The target was an acylphosphatase from Oligoflexus.

Target sequence: MGKVAKRYYFKGRVQGVGFRYHTHSIAAAFPVQGFVQNLPDGRVEMHAEGEEEVLAALVEAIQDRFTGYIHSYEVQDVTALQLKGFEIRR

Starting nanobody, numbered sequentially along the chain: QVQLQESGGGLVQAGGSLRLSCAVSGISVRLINTYWYRQAPGKQRELVAIIFIGGRTYYADSAKGRFTISRDNTKNTVYLQMDNLKPEDTAVYYCNAVTPFGSYWGQGTQVTVSS

This is the structural model for those sequences.
């Protein structure tokens, strides 16, 4: 039962639509740590740390909330940063 | 238009069971993800369980092994079966559905577990 860390890159109509705010609100209901921020290329980056099944459920909840806005996303396994909360970064 | 109404709460002794119902109108439960949350007095609302459109489920650690979420498409109802209840399960339980048109909540049903 180990924690993992993953980096997600969301593409689509994901900037200027409240994506970071609602993602933060959704993540608050899950036992995860991380951050979400806009990238200069129009994507939104999310770093999330938690159990793998928790992260899967989190991403599904985000996709549910933003039905029609997220066109695709990429995911990478990364090293945990051992963050203490879930933040919105600029 | 979309409405959710919880029922099935009540007073039960520790170790007991309850089945909560979330009756949905205005949309088919097979077309939405449905969430169960709970909130104890003075505490933040916390996620308990999810049933996704495809039938996959998720349970918070506090619920794993004791609670089961299920869906009856004929009755357009989502259930939360709660077994081996503990005093710390005492809370108002809410169902929630998220649709392209918005997020919808029921009014809640009280579950009280006495020791």
């Amino acid at each position: 039962m180990g924690k993992v860390a993953k980096r997600y890159y969301f593409k689509g109509r994901v900037q200027g639509v409240g994506f970071r705010y609602h993602t933060h609100s959704i993540a608050a209901a899950f036992p995860v740590q991380g951050f979400v921020q806009n990238l200069p290329d129009g994507r939104v980056e999310m770093h999330a740390e938690g159990e793998e099944e928790v992260l899967a459920a989190l991403v599904e909840a985000i996709q549910d909330r933003f039905t029609g806005y997220i066109h695709s996303y990429e995911v990478q396994d990364v090293t945990a940063l051992q963050l203490k909360g879930f933040e919105i970064r600029r | 238009q979309v409405q959710l109404q919880e029922s099935g709460g009540g007073l039960v002794q520790a170790g007991g069971s309850l089945r909560l119902s979330c009756a949905v109108s205005g949309i088919s439960v097979r077309l939405i993800n449905t969430y169960w949350y709970r909130q104890a007095p003075g505490k933040q609302r916390e996620l308990v369980a999810i049933i996704f459109i495809g039938g996959r489920t998720y349970y918070a650690d506090s619920a794993k092994g004791r609670f089961t979420i299920s869906r009856d498409n004929t009755k357009n109802t989502v259930y939360l079966q709660m077994d081996n209840l503990k005093p710390e399960d005492t809370a108002v339980y809410y169902c929630n559905a998220v649709t392209p048109f918005g997020s919808y909540w029921g009014q809640g049903t009280q579950v009280t577990v006495s020791s």

Every structure and binding outcome here came from computation, not experiment.

The first step, Ile50Val/Arg56Gln/Tyr58Phe, was predicted to bind worse than the starting nanobody. In CDR2, Ile50 had packed on the target's Phe30, Arg56 had formed a salt bridge with Glu60, and Tyr58 had rested against Phe30, Val54 and Ala57. The mutations removed a methyl group, a charge and a hydroxyl. The variant had no reliable pose, so their effects could not be separated.

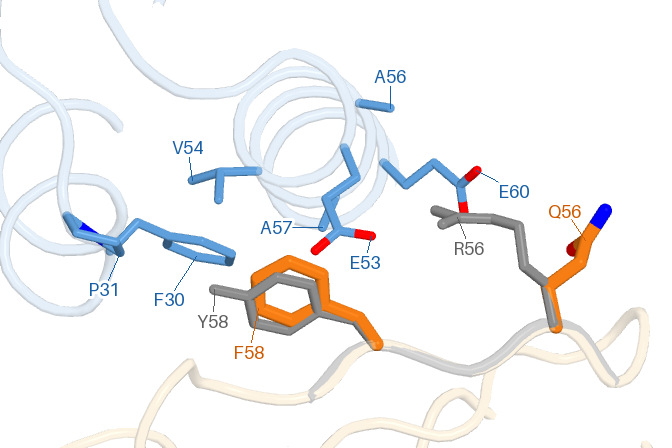
Tyr58Phe and Arg56Gln overlaid on the earlier pose near the target's Phe30, Val54, Ala57 and Glu60, with old side chains gray, new ones orange and target residues blue. Dashes in these pictures mark polar contacts in a single prediction; the text follows the consensus of the predictions, so the two can differ.

Arg56Asn/Val98Leu ranked worse than the start. It gave up the charge pairing with the target's Glu60 and enlarged a CDR3 side chain that had sat against Asp64 and Arg65. No dependable placement emerged to show which mattered.

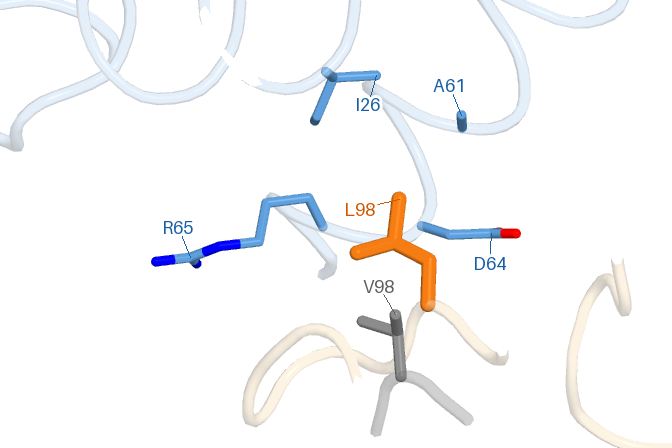
Val98Leu beside the target's Ile26, Asp64 and Arg65.

With Asn33Arg/Tyr35His/Tyr58Phe/Val98Tyr, the modelled interaction got weaker. In CDR1, Asn33 had touched the target's Asp64 and Tyr35 had hydrogen-bonded to it. Arginine could in principle pair with that aspartate, but it and Tyr98 added considerable bulk nearby, and the pose was uncertain.

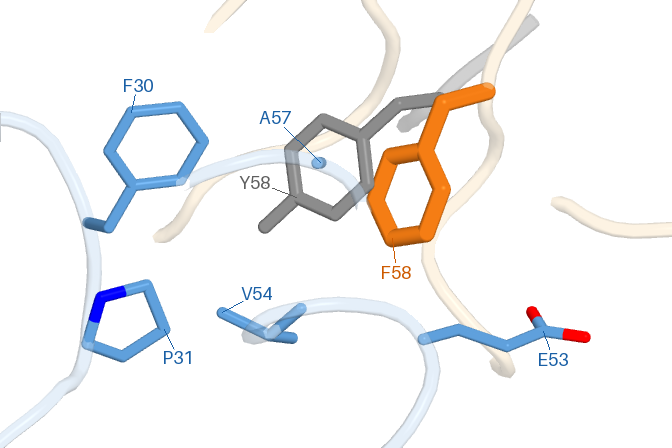
Tyr58Phe near the target's Phe30, Val54 and Ala57.

Phe52Tyr/Arg56Glu/Tyr58Gly/Val98Ser was expected to be a weaker binder, and it lacked a convincing pose. Phe52, in CDR2, had packed on the target's Ala57 and Glu60. Putting a negative charge near Glu60 and deleting the Tyr58 ring were both plausible liabilities.

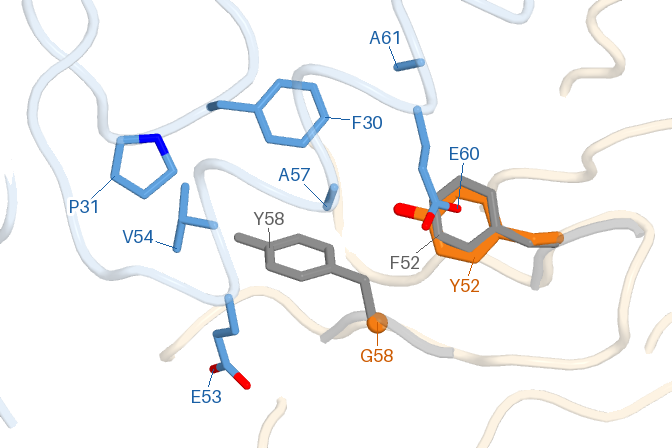
Phe52Tyr and Tyr58Gly on the earlier pose, with the target's Phe30, Val54, Ala57 and Glu60.

Tyr35Trp/Ile53Leu/Pro100Leu was predicted to bind far better and became the running best. Trp35 traded the hydrogen bond to the target's Asp64 for packing on Ala29, Phe30 and Ala61, a nonpolar patch suited to a broad ring. Positions 53 in CDR2 and 100 in CDR3 had made no steady contact before. Now Leu53 packed on Asp64 and made a backbone hydrogen bond to it, while Leu100 reached the target's Tyr69.

The pose also shifted, bringing the nanobody's Phe52 onto Ala61 and Arg56 against Glu60, and taking Val98 off Asp64. No single mutation could be given the credit.

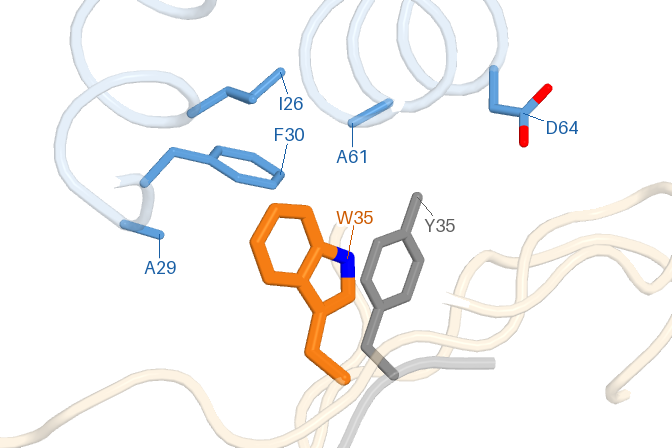
Tyr35Trp among the target's Ile26, Ala29, Phe30, Ala61 and Asp64.

Asn33Leu/Trp35Tyr/Arg56Asn/Val98Leu ranked worse than the new running best. Leu33 exchanged a hydrogen bond to the target's Asp64 for packing on Ala61, Asn56 replaced the Glu60 salt bridge with a hydrogen bond, and Leu98 packed on Ile26 and Arg65. Tyr35 only grazed Ile26, Ala29 and Ala61 and missed Phe30, which suggested that the smaller ring covered this patch poorly.

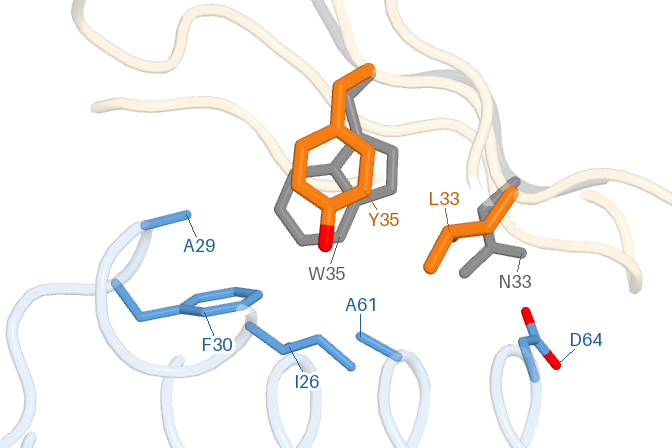
Trp35Tyr and Asn33Leu with the target's Ala29, Phe30, Ala61 and Asp64.

For Phe52Ser/Tyr58Ile/Leu100Ile, the modelled interaction got much weaker, with no trustworthy pose. Both CDR2 rings were gone, probably leaving the target's Phe30, Val54, Ala57 and Ala61 less well covered. The leucine touching Tyr69 had changed shape too.

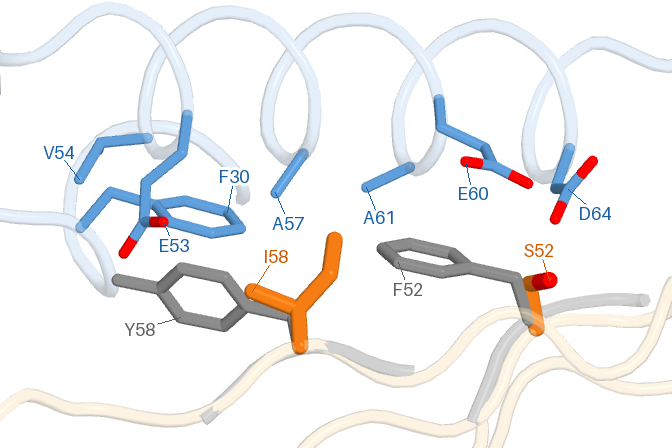
Tyr58Ile and Phe52Ser on the earlier pose, facing the target's Phe30, Val54, Ala57 and Ala61.

Asn33Leu/Ser103Asp was expected to be a stronger binder, and both mutations were carried forward. Leu33 lost the hydrogen bond to the target's Asp64 but packed on both it and Ala61. Alongside, Trp35 gained contact with Ile26 and Val98 settled on Arg65. Asp103, in CDR3, had no steady contact, like the serine before it. Better nonpolar packing seemed the likelier explanation, although the added charge might have contributed.

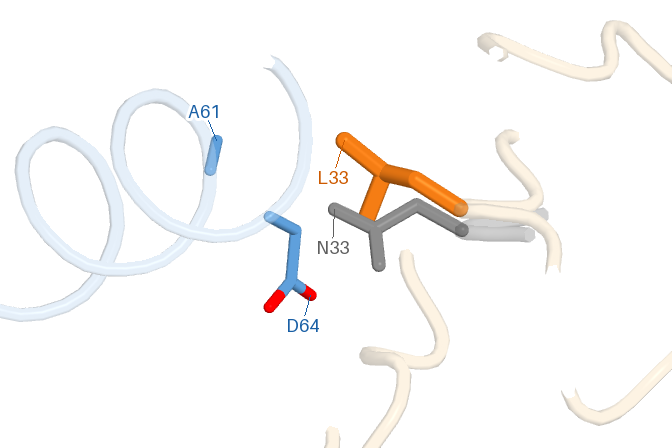
Asn33Leu next to the target's Ala61 and Asp64.

Leu53Tyr/Tyr58Pro ranked far worse than the running best and could not be placed with confidence. Tyrosine added bulk where Leu53 had met the target's Asp64. Proline removed the ring lying on Phe30, Val54 and Ala57, and may have distorted the nanobody's strand.

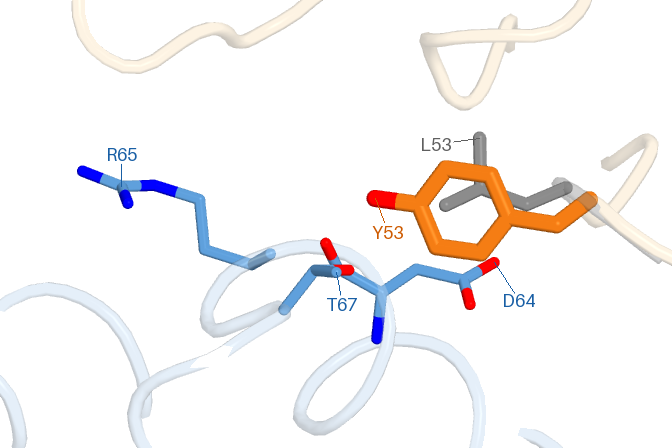
Leu53Tyr on the earlier pose, near the target's Asp64, Arg65 and Thr67.

Trp35Val/Leu53Asp/Arg56Gly was predicted to bind much worse. Valine was probably too small to span the target's Ile26, Ala29, Phe30 and Ala61, Asp53 put a like charge near Asp64, and glycine could not pair with Glu60. Without a reliable pose, these remained inferences.

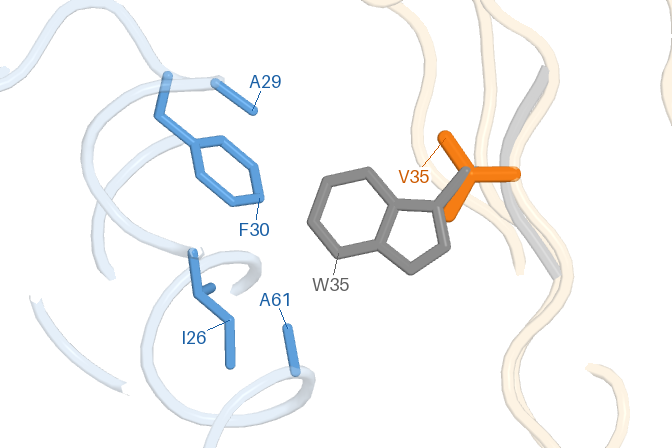
Trp35Val on the earlier pose, opposite the target's Ile26, Ala29, Phe30 and Ala61.

Phe52Trp/Tyr58Leu/Leu100Tyr was expected to be a far weaker binder, with an unresolved pose. Leu100 had by then only brushed the target's Arg65, Thr67 and Tyr69, whereas Phe52 lay along Ala57, Glu60, Ala61 and Asp64. Enlarging that well-seated ring while removing the one at 58 may have spoiled the fit to the helix.

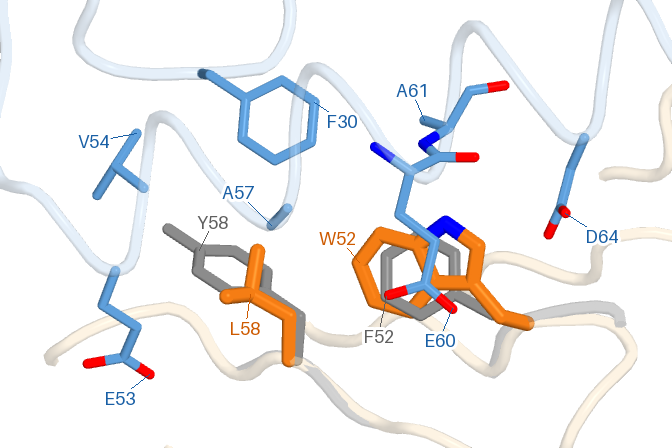
Phe52Trp and Tyr58Leu on the earlier pose, with the target's Phe30, Ala57, Glu60 and Ala61.

With Gly54Ser/Arg56Asn/Thr99Lys/Gly102Ser, the modelled interaction got stronger, making this the running best. Neither glycine had held a steady contact. In CDR2, Ser54 now hydrogen-bonded to the target's Glu60, perhaps offsetting the lost salt bridge, since Asn56 hardly reached that residue.

In CDR3, Lys99 only grazed the target's Arg65, as threonine had, but Ser102 made a backbone hydrogen bond to it. Leu100 gained a backbone-to-backbone bond with Arg65, and Phe101 packed on Val17 and Tyr69. Arg56Asn had also appeared in two losing variants, so its value evidently depended on its company, if it helped at all.

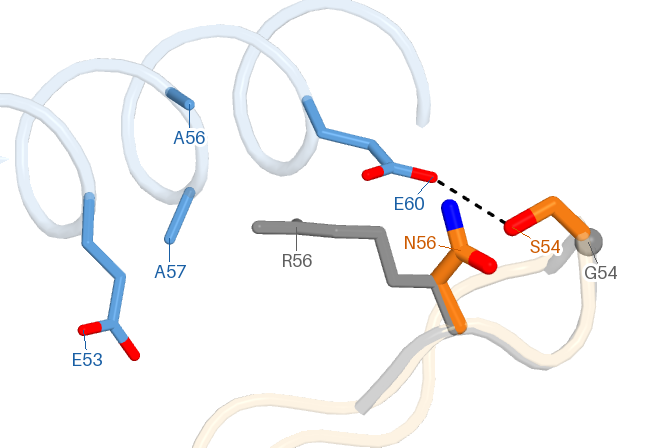
Arg56Asn and Gly54Ser near the target's Ala57 and Glu60.

Leu33Tyr/Tyr58Met/Phe101Val ranked far worse and gave no credible pose. Tyrosine may have crowded the space that Leu33 filled against the target's Ala61 and Asp64. The other mutations removed rings from the Phe30 patch and from Val17 and Tyr69.

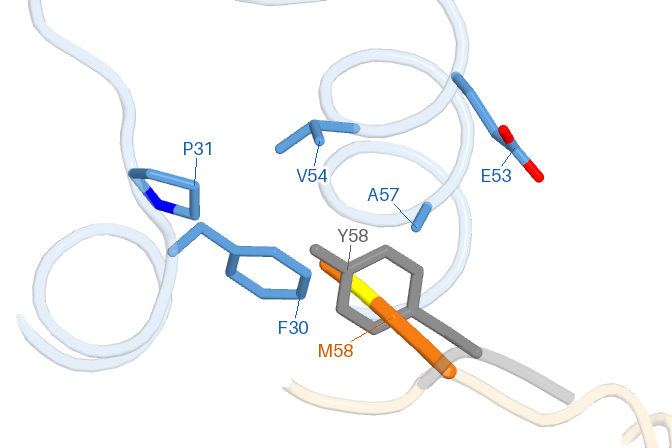
Tyr58Met beside the target's Phe30, Val54 and Ala57.

Phe52Pro/Ser54Ile was predicted to bind far worse. The pose was uncertain, but proline could hardly replace a ring stretching from the target's Ala57 to Asp64, and isoleucine had no hydroxyl to offer Glu60.

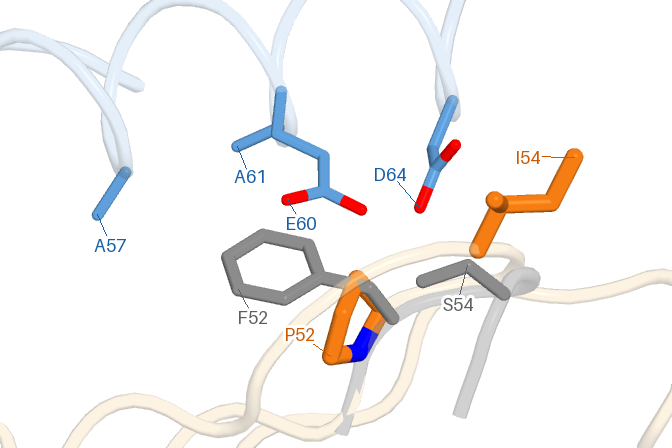
Phe52Pro and Ser54Ile on the earlier pose, along the target's Ala57, Glu60, Ala61 and Asp64.

Phe52Met/Leu53Arg/Phe101Ile/Ser102Thr was expected to be a much weaker binder. Met52 kept the target's Ala57 and Glu60 but lost Ala61 and Asp64. Ile101 left Val17 and Tyr69 for Phe66 and a backbone hydrogen bond to Arg65, while Thr102 made no steady contact. Arg53 retained the Asp64 contacts and added packing and a hydrogen bond at Thr67, and Asn56 packed on Glu60.

However, the nanobody's Trp35 came off Phe30 and Ala61, and its framework Tyr37 came off Ala29. The new contacts apparently could not repay the lost aromatic packing.

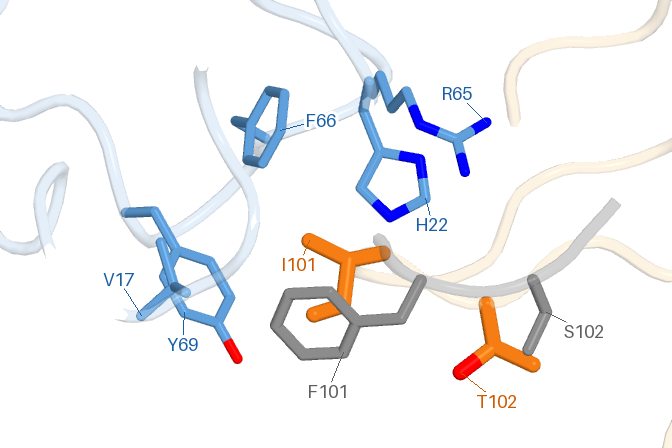
Phe101Ile and Ser102Thr near the target's Val17, Arg65, Phe66 and Tyr69.

The modelled interaction got far weaker with Phe52Gly/Leu100Trp/Phe101Leu, which had no dependable pose. Besides losing two rings, it put a bulky one where Leu100 had packed on the target's Phe66 and Tyr69, possibly disturbing the backbone bonds to Arg65.

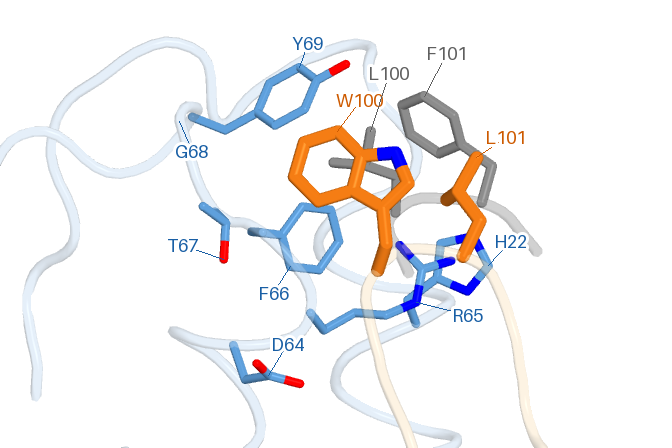
Leu100Trp and Phe101Leu with the target's Arg65, Phe66 and Tyr69.

Phe52Trp/Leu53Tyr/Asn56Lys/Asp103Leu ranked much worse, and its placement was unreliable. In the running best, Asp103 had formed a salt bridge with the target's Arg65, which leucine could not do. Two larger CDR2 side chains may also have crowded Asp64, and any attraction between Lys56 and Glu60 did not rescue the design.

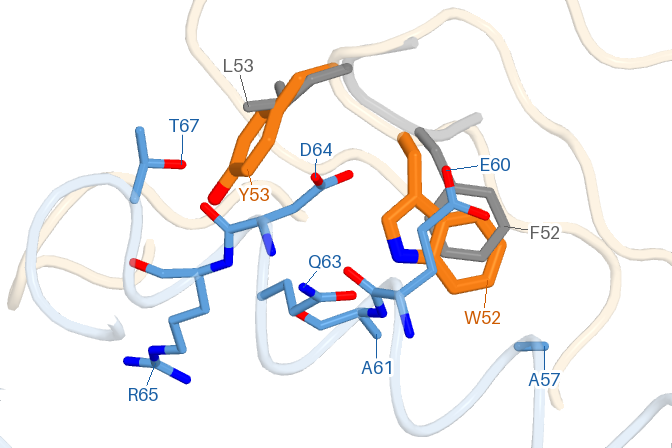
Phe52Trp and Leu53Tyr on the earlier pose, near the target's Glu60, Ala61 and Asp64.

Trp35Val/Leu53Tyr/Leu100Ser/Ser102Trp was predicted to bind far worse, again without a clear pose. It shrank the side chains covering the target's Phe30 and Phe66 and enlarged two whose backbones had bonded to Asp64 and Arg65. Any of these could have been responsible.

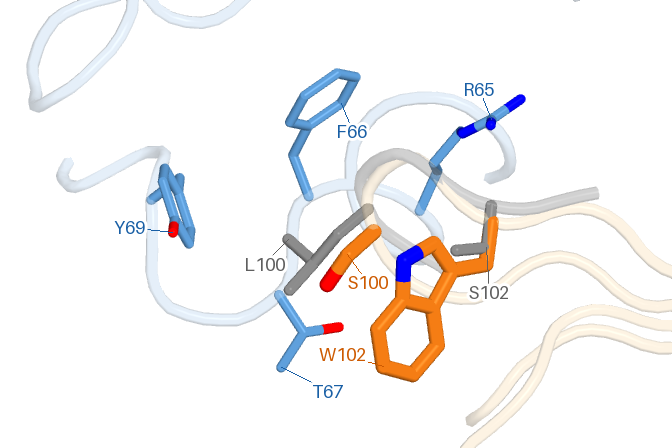
Leu100Ser and Ser102Trp on the earlier pose, beside the target's Arg65, Phe66 and Tyr69.

The best design overall carried Asn33Leu/Tyr35Trp/Ile53Leu/Gly54Ser/Arg56Asn/Thr99Lys/Pro100Leu/Gly102Ser/Ser103Asp. It ranked far better than the start and had a confidently predicted interface.

Final sequence: QVQLQESGGGLVQAGGSLRLSCAVSGISVRLILTWWYRQAPGKQRELVAIIFLSGNTYYADSAKGRFTISRDNTKNTVYLQMDNLKPEDTAVYYCNAVKLFSDYWGQGTQVTVSS

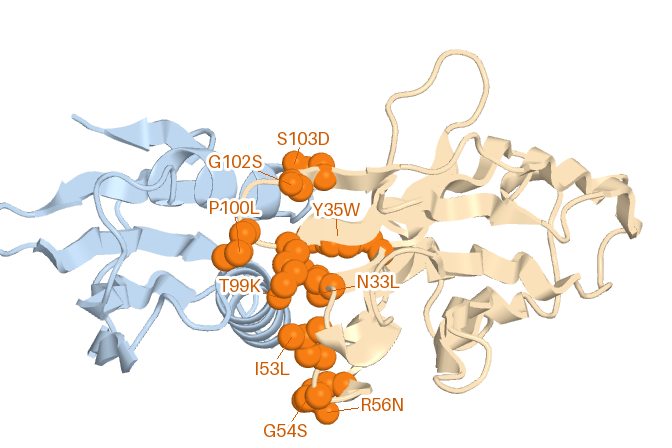
The final complex, with the target pale blue, the nanobody pale orange and the mutated side chains as orange spheres.

The predictions favored broad nonpolar cover of the target's Ile26, Ala29, Phe30, Val54, Ala57 and Ala61. The nanobody supplied it with aromatic rings at Trp35, Phe52 and Tyr58, supported by Leu33, Tyr37 and Ile50. Leu100 and Phe101 covered a second patch at the target's Val17, Phe66 and Tyr69.

Around that packing, the favored design met the target's charged residues with polar partners. Ser54 bonded to Glu60, the Leu53 backbone to Asp64, and the Leu100 and Ser102 backbones to Arg65. Asp103 paired with Arg65, and framework Lys64 with the target's Glu53. The original salt bridge from Arg56 was dispensable in this setting.

The predictions argued against shrinking Trp35, replacing Phe52, Tyr58 or Phe101, and placing acidic side chains near the target's Glu60 or Asp64. Every variant that did so ranked worse, though always with other mutations present, so the evidence supported keeping these features together more firmly than any one alone.